Q: The target is a HicB family protein from the Parcubacteria group.

Target sequence: MMYNFATIITKEGRWYVARAVELGVVSQGRNVKDAKENLREAVELFLEDNPRWKKMAPRHVPLITTLKLQRV

Starting antibody Fv, with VH and VL each numbered sequentially: VH: EVQLQQPGPVLVKPGASVRMSCKASGYTLDYATYNWVKQSHGKSLEWIGIIPELLGLTKYNQKFKGKATLTVDTSSSTAYMELNSLTSEDSAVYYCTRHEFDIFTLIPYDYWGQGTSVTVSS VL: DVVLTQTPLSLPVNIGDQASISCKSTKSHPKYDKFMVHDWYLQKPGQSPQLLIYLLSNRFSGVPDRFSGSGSGTDFTLKISRVEAEDLGVYYCFQSPLSNTFGSGTKLEIK

Predicted structure:
Amino acid sequence: MMYNFATIITKEGRWYVARAVELGVVSQGRNVKDAKENLREAVELFLEDNPRWKKMAPRHVPLITTLKLQRV
Amino acid sequence: EVQLQQPGPVLVKPGASVRMSCKASGYTLDYATYNWVKQSHGKSLEWIGIIPELLGLTKYNQKFKGKATLTVDTSSSTAYMELNSLTSEDSAVYYCTRHEFDIFTLIPYDYWGQGTSVTVSS
Amino acid sequence: DVVLTQTPLSLPVNIGDQASISCKSTKSHPKYDKFMVHDWYLQKPGQSPQLLIYLLSNRFSGVPDRFSGSGSGTDFTLKISRVEAEDLGVYYCFQSPLSNTFGSGTKLEIK
């Protein structure tokens, strides 16, 4: 089963800051990929203390994305 | 703006438990966490733990596991901390904080209660 | 466990002076040091702490631009370019998310 947490990534100076907004966990990296991977590690460590987190994980997370229009 | 209301000073006997509230009033955001912080007289701040409002998944400072229990009532925007088996070492001011993040404006907000002074009588 | 040591513990200044406060983590895990984030708080006399700097260098809303944060790894610094009376109090660094630890505190005081 796949578990999802809403993530917002912003560029703040020379750093990319990633937030797991439902948990209040924050991490950072030099690019989007690294910031997201560092956040994943931080969330996994946060959840280690809560073995029942899978029962409490959100069933629905917001999705903000781009609508691409293709007219070639 | 959010304001956090904590109860006034409490005097308790050794061995007892105390449960203190932290009520958030005003226009609250959905993505929020509560943190609890201890400050003994003349000492630094100690982080006790965090509870996200939406998920209730707590993380504790190892020092306070078994001592503190954090809960939240999302319907009333009220966080609670219970301290058990009180000793003189637990006499301190206990702050509640609420950290919010606005996912549309990308602005964080940080709020602190005025603190609850707990005195454990000898 | 992680300990944050601040230097100096007491920093006497005159109004208008520059001030610099250091925060050093005395224990780190090299695998995770790359993603720890750092905040600064001020506790004025008789008040609750208030956030000044979040995520190393971002000034919180309403914080004057005379405050700046910097650092990397286990070492980070808060600077005040020109101290004003409203800046007096105890400054705490804070590290998260693996450790959730306040520093030892630095009292900024007159003289």
């Amino acid at each position: 089963m796949m578990y999802n947490f809403a993530t917002i990534i912003t560029k703040e100076g020379r750093w990319y800051v990633a937030r797991a907004v439902e948990l209040g966990v924050v991490s950072q990296g030099r690019n989007v990929k690294d910031a997201k991977e560092n956040l994943r590690e931080a969330v996994e460590l946060f959840l280690e203390d809560n073995p029942r987190w899978k029962k409490m994980a959100p069933r629905h997370v917001p999705l903000i994305t781009t609508l691409k229009l293709q007219r070639v | 703006e959010v304001q956090l209301q904590q109860p006034g000073p409490v005097l308790v006997k050794p061995g007892a438990s105390v449960r203190m509230s932290c009520k958030a009033s005003g226009y609250t955001l959905d993505y929020a966490t509560y943190n609890w912080v201890k400050q003994s007289h003349g000492k630094s701040l100690e982080w006790i733990g965090i509870i996200p409002e939406l998920l209730g998944l707590t993380k504790y400072n190892q020092k306070f596991k078994g001592k503190a229990t954090l809960t939240v009532d999302t319907s009333s925007s009220t966080a609670y901390m219970e301290l058990n088996s009180l000793t003189s070492e637990d006499s301190a001011v206990y702050y509640c904080t609420r950290h919010e993040f606005d996912i549309f404006t990308l602005i964080p907000y940080d709020y602190w209660g005025q603190g609850t002074s707990v005195t454990v009588s000898s | 466990d992680v300990v944050l040591t601040q230097t100096p513990l007491s920093l006497p200044v005159n109004i208008g002076d520059q001030a610099s406060i250091s925060c050093k983590s005395t224990k780190s895990h090299p695998k995770y040091d790359k993603f720890m984030v750092h905040d600064w708080y001020l506790q004025k006399p008789g008040q609750s702490p208030q956030l000044l700097i979040y995520l190393l260098s971002n000034r919180f809303s309403g914080v004057p631009d005379r405050f700046s944060g910097s650092g990397s790894g286990t070492d980070f610094t808060l600077k005040i370019s020109r101290v004003e009376a409203e800046d007096l109090g105890v400054y705490y660094c804070f590290q998260s998310p693996l450790s959730n630890t306040f520093g030892s505190g630095t009292k900024l005081e007159i003289k």

All structures and changes in binding here are computed, not measured.

If VH tyrosine 31 to methionine, in CDR-H1, went into the binder, would the complex be more or less stable?

A: About equally stable, by prediction, so the starting design remains the reference. Tyr31 lies against target Val21 and Glu22. Methionine keeps only Val21, while VH Leu54 picks up Glu22. A flexible hydrophobic side chain seems an adequate substitute for the ring.

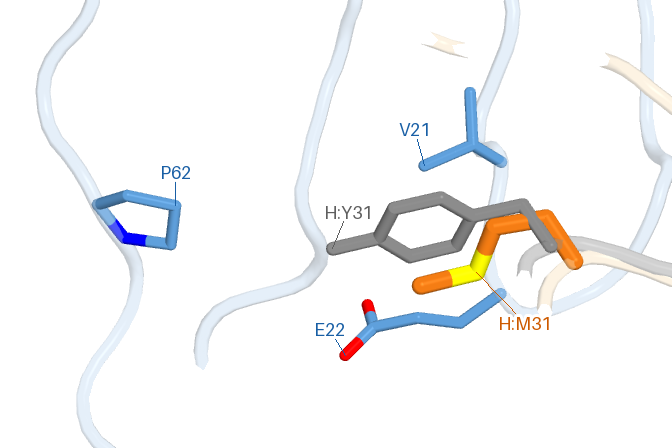
VH tyrosine 31 to methionine near target Val21, Glu22 and Pro62, with the old side chain gray, the new one orange and target residues blue. Dashes in these pictures mark polar contacts in a single prediction; a bond that most other predictions lack is treated as absent in the text.

Q: Does combining VH phenylalanine 101 to tyrosine in CDR-H3, VL lysine 34 to serine in CDR-L1 and VL proline 97 to glycine in CDR-L3 leave binding intact?

A: No, it impairs predicted binding, and the mutant is dropped. The original residues rest on target Arg19, Asn38 and Val25, respectively. The mutant cannot be placed reliably on the target, so its contacts are unknown. Serine and glycine offer less packing surface, but no single edit can be blamed.

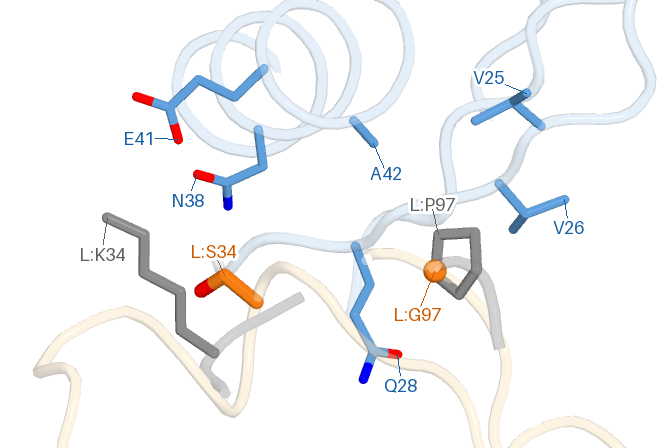
VL lysine 34 to serine and proline 97 to glycine, with target Val25, Asn38 and nearby residues.

Q: Should VH proline 52 to valine, in CDR-H2, be considered a gain-of-binding variant?

A: No, predicted binding is neutral, and proline stays. Both residues sit against target Leu23 and Phe46, which suggests that this greasy patch accepts either compact, nonpolar side chain.

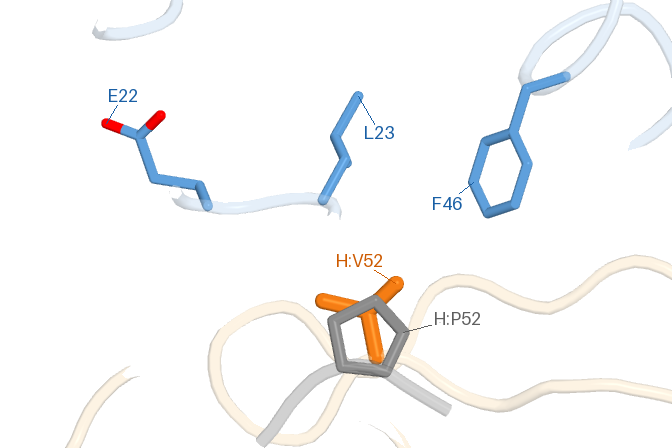
VH proline 52 to valine beside target Glu22, Leu23 and Phe46.

Q: Would VL asparagine 58 to proline, in CDR-L2, make the complex more or less stable?

A: It comes out about equally stable in the model and is not kept. Asn58 hydrogen-bonds to target Glu12, whereas proline has no donor and only grazes it. That hydrogen bond apparently contributes little.

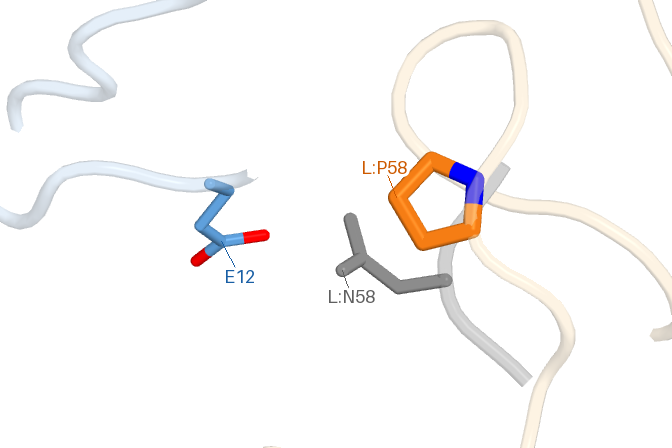
VL asparagine 58 to proline beside target Glu12.

Q: Is binding intact after VH isoleucine 50 to threonine and proline 52 to leucine, both in CDR-H2, plus VL leucine 98 to aspartate in CDR-L3?

A: No, binding is predicted to suffer, so the reference stands. VH Ile50 and Pro52 cover target Phe46, and VL Leu98 meets Leu45 on the same helix. No dependable binding geometry emerges for the mutant. Polar groups facing this hydrophobic surface could be responsible, as could crowding by the larger leucine.

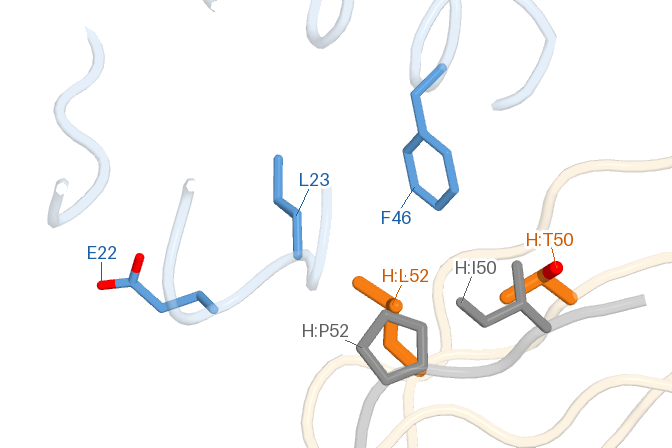
VH proline 52 to leucine and isoleucine 50 to threonine, with target Glu22, Leu23 and Phe46.

Q: Does VH tyrosine 31 to aspartate count as a gain-of-binding variant?

A: No, it is predicted to lose binding, and tyrosine stays. The contacts with target Val21 and Glu22 give way to an uncertain placement of the whole binder. Since methionine is tolerated, losing the ring is probably not the cause. More likely, a short carboxylate covers Val21 poorly and repels Glu22.

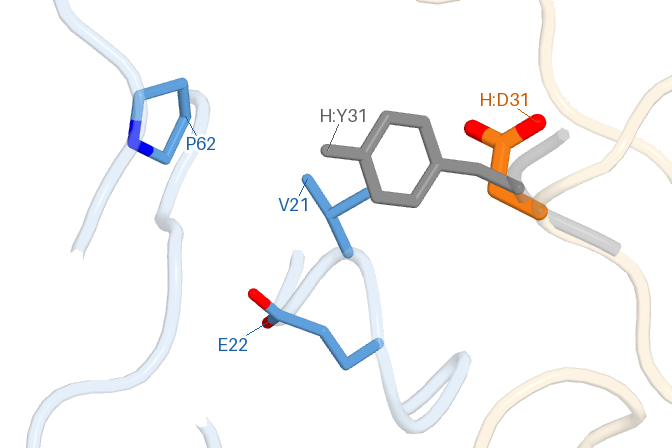
VH tyrosine 31 to aspartate near target Val21, Glu22 and Pro62.

Q: With VL asparagine 58 to lysine, is the complex more or less stable?

A: More stable, the prediction says, and this mutant becomes the reference. The hydrogen bond to target Glu12 turns into a salt bridge. Asparagine and proline perform alike here, so the benefit plausibly comes from lysine's charge and reach. Elsewhere, the backbone of VH Leu55 and Gly56 gains hydrogen bonds to target Arg52, which may also help.

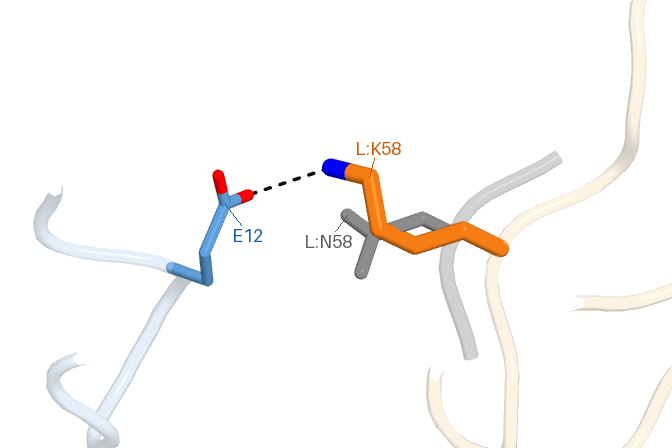
VL asparagine 58 to lysine beside target Glu12.

Q: Do VH threonine 58 to glutamine in CDR-H2, VH leucine 106 to proline in CDR-H3 and VL valine 37 to threonine in CDR-L1 together leave binding intact?

A: No, they weaken modelled binding and are discarded. Gln58 still hydrogen-bonds to target Asn50 and also reaches Arg52. Pro106 keeps leucine's contact with target Thr10 and adds a backbone hydrogen bond to Arg19. VL Thr37 loses valine's faint touch on target Val26 and Gln28. Meanwhile, VH Leu55 lets go of target Arg52, and VH Leu57 of Leu23. Those losses may outweigh the new bonds, though the edits cannot be judged separately.

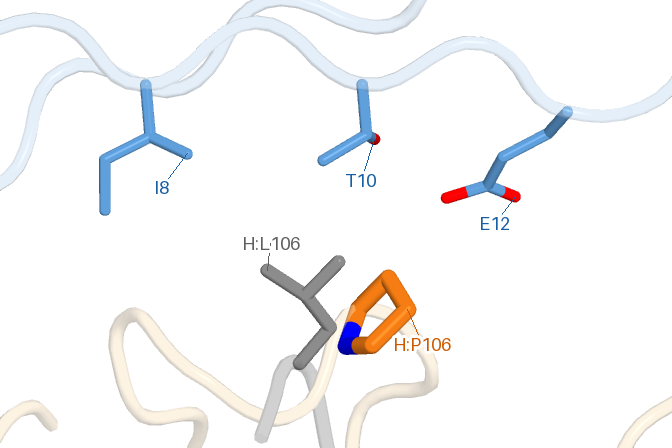
VH leucine 106 to proline with target Ile8, Thr10 and Glu12.

Q: Is there a gain of binding from combining VH leucine 57 to tryptophan in CDR-H2, VH phenylalanine 101 to glutamate and VL tyrosine 32 to isoleucine in CDR-L1?

A: No, the predicted loss is large, and none is kept. VH Leu57 nestles among target Leu23, Leu47, Arg52, Trp53 and Met56, while VH Phe101 leans on target Arg19 and VL Tyr32 on Leu45. The mutant finds no convincing position on the target. Tryptophan may be too bulky for leucine's pocket, but removing either aromatic ring could matter too.

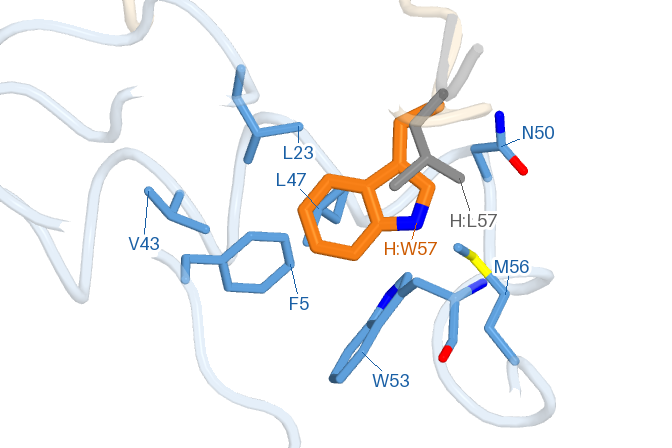
VH leucine 57 to tryptophan, overlaid on the reference's pose, among target residues including Leu23, Leu47, Trp53 and Met56.

Q: If VH proline 108 to aspartate went into CDR-H3, would stability rise or fall?

A: It is predicted to rise, making this the new reference. Proline has no lasting contact with the target, whereas aspartate forms a salt bridge with target Arg19. Pairing an idle position with an opposite charge appears to outweigh losing the hydrogen bond between VH Thr58 and target Asn50.

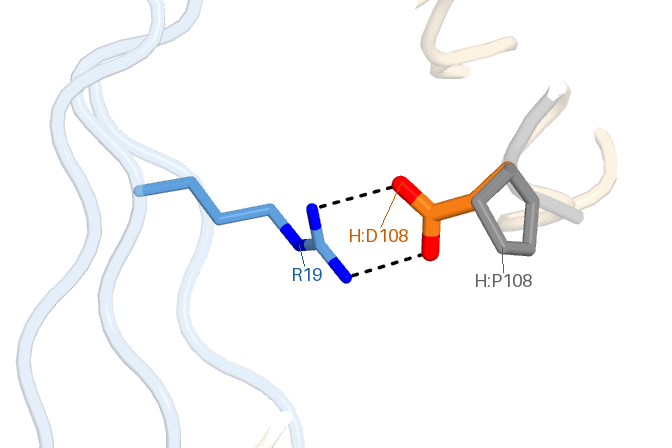
VH proline 108 to aspartate beside target Arg19.

Q: Does binding survive three VL edits together: phenylalanine 35 to isoleucine and valine 37 to leucine in CDR-L1, and leucine 98 to valine?

A: Yes, and it is predicted to improve, so all three enter the reference. Ile35 keeps phenylalanine's packing on target Asn38, Glu41 and Ala42, but not its backbone hydrogen bond to Ser27. Position 37 shifts from target Gln28 to Val26, a better chemical match for leucine. Val98 holds target Leu45 and releases Ala42. VH Lys59 also gains a hydrogen bond to the backbone of target Leu45. The hydrophobic surfaces may simply fit better, but credit belongs to the set.

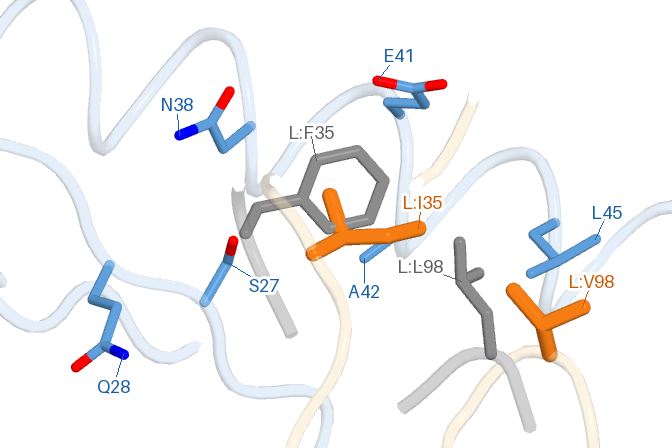
VL phenylalanine 35 to isoleucine and leucine 98 to valine, with target Asn38, Glu41, Ala42, Leu45 and nearby residues.

Q: Should VH leucine 57 to aspartate be considered a gain-of-binding variant?

A: No, computed binding falls sharply, and leucine stays. Aspartate hydrogen-bonds to target Asn50 and forms a salt bridge with Arg52, but abandons Leu23, Leu47, Trp53 and Met56. This single edit suggests that filling the hydrophobic pocket is worth much more than polar bonds at its rim.

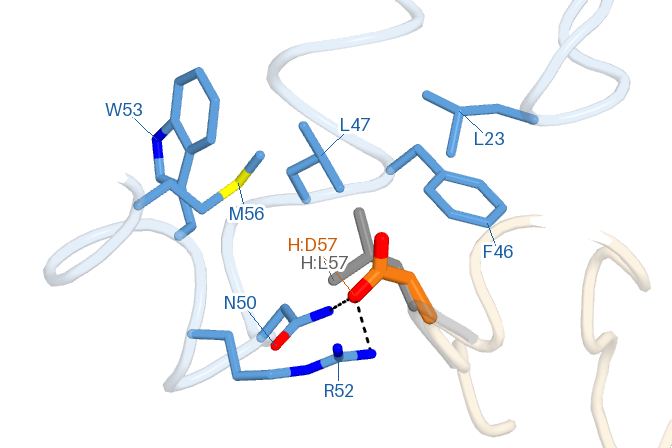
VH leucine 57 to aspartate among target residues including Leu23, Leu47, Asn50, Arg52, Trp53 and Met56.

Q: Would VL lysine 34 to arginine leave the complex more or less stable?

A: About equally stable in the prediction, so the reference is unchanged. Lysine by now only brushes target Ser27, Gln28 and Asn38. Arginine packs against and hydrogen-bonds to Asn38 and forms a salt bridge with Glu41, while VH Leu57 loses touch with target Leu47. The contacts do not clearly explain the lack of gain.

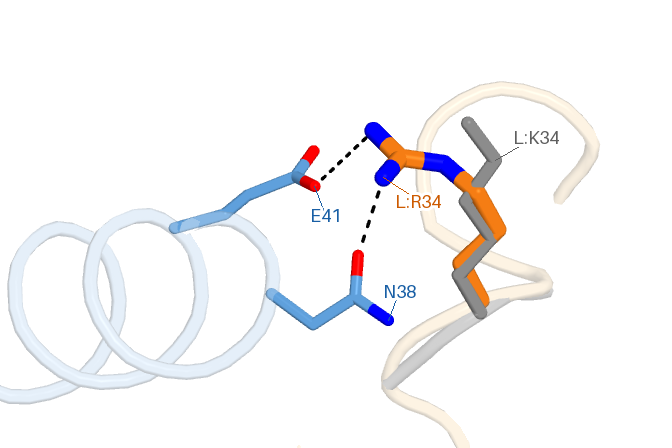
VL lysine 34 to arginine beside target Asn38 and Glu41.

Q: Does VH lysine 59 to tryptophan, in CDR-H2, leave binding intact?

A: No, it impairs binding in the model and is set aside. Lysine lies along target Phe46 and hydrogen-bonds to the Leu45 backbone. Tryptophan touches both residues but loses that bond. VH Ile50 also comes off target Phe46, and VH Leu57 off Leu23 and Leu47, so the bulky ring seems to disturb its neighbors' packing.

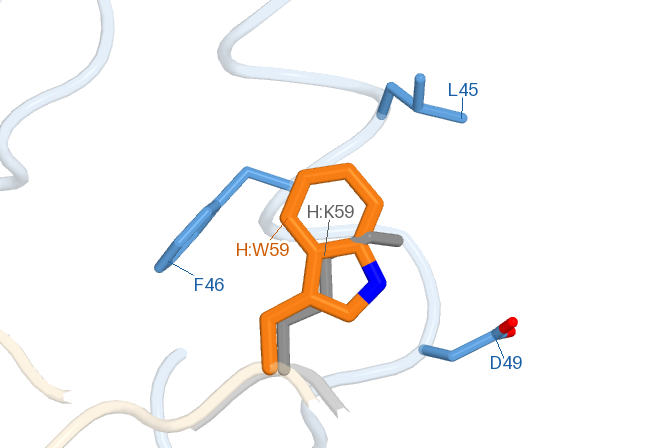
VH lysine 59 to tryptophan with target Leu45, Phe46 and Asp49.

Q: Is VL histidine 38 to arginine, in CDR-L1, a gain-of-binding variant?

A: No, the predicted effect is neutral, and histidine stays. Neither side chain engages the target consistently, so the added charge presumably has no partner there.

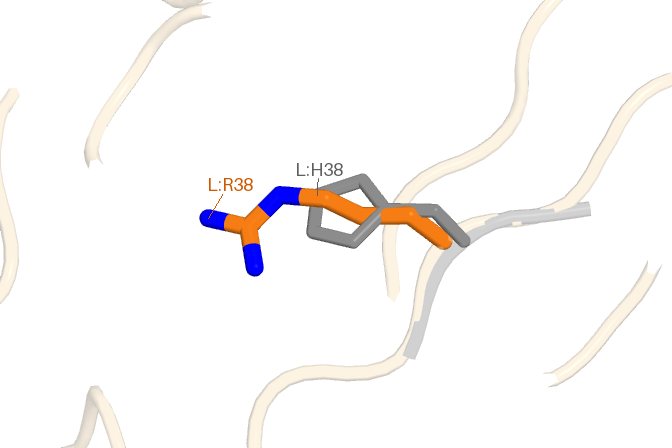
VL histidine 38 to arginine, with no target residue close enough to draw.

Q: Which design is best overall?

A: The one carrying VH proline 108 to aspartate together with VL phenylalanine 35 to isoleucine, valine 37 to leucine, asparagine 58 to lysine and leucine 98 to valine. It is predicted to bind far better than the start, with moderate confidence in the interface.

Final sequence: VH: EVQLQQPGPVLVKPGASVRMSCKASGYTLDYATYNWVKQSHGKSLEWIGIIPELLGLTKYNQKFKGKATLTVDTSSSTAYMELNSLTSEDSAVYYCTRHEFDIFTLIDYDYWGQGTSVTVSS VL: DVVLTQTPLSLPVNIGDQASISCKSTKSHPKYDKIMLHDWYLQKPGQSPQLLIYLLSKRFSGVPDRFSGSGSGTDFTLKISRVEAEDLGVYYCFQSPVSNTFGSGTKLEIK

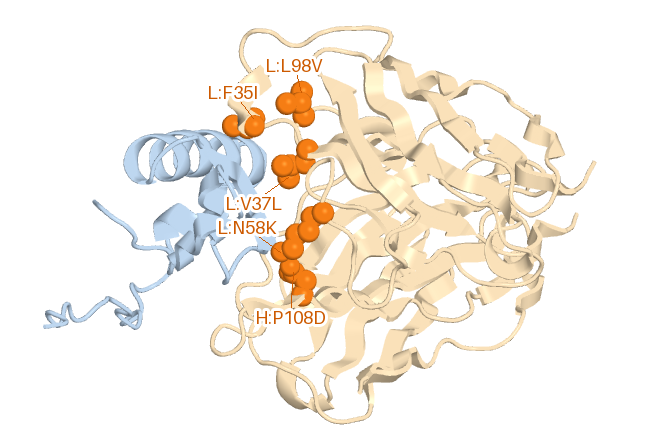
The final complex, with the target pale blue, the binder pale orange and side chains that differ from the start as orange spheres.

Q: What does this target want from a binder?

A: The predictions favor a snug hydrophobic core from CDR-H2. VH Leu57 fills the pocket lined by target Leu23, Leu47, Trp53 and Met56, with VH Leu55 alongside. VH Ile50 and a compact nonpolar residue at 52 cover target Phe46, and slender VH Lys59 reaches the backbone of target Leu45. In VL, aliphatic residues at 35, 37 and 98 are favored as a set against target Ala42, Val26 and Leu45. VH 31 suits tyrosine or methionine against target Val21.

They also favor opposite charges where little packing is sacrificed: VL Lys58 for target Glu12, and VH Asp108 for target Arg19. They disfavor aspartate at VH 31 or 57, tryptophan at VH 59, and possibly extra bulk at VH 57. A new salt bridge does not guarantee a predicted gain, least of all when it costs core packing.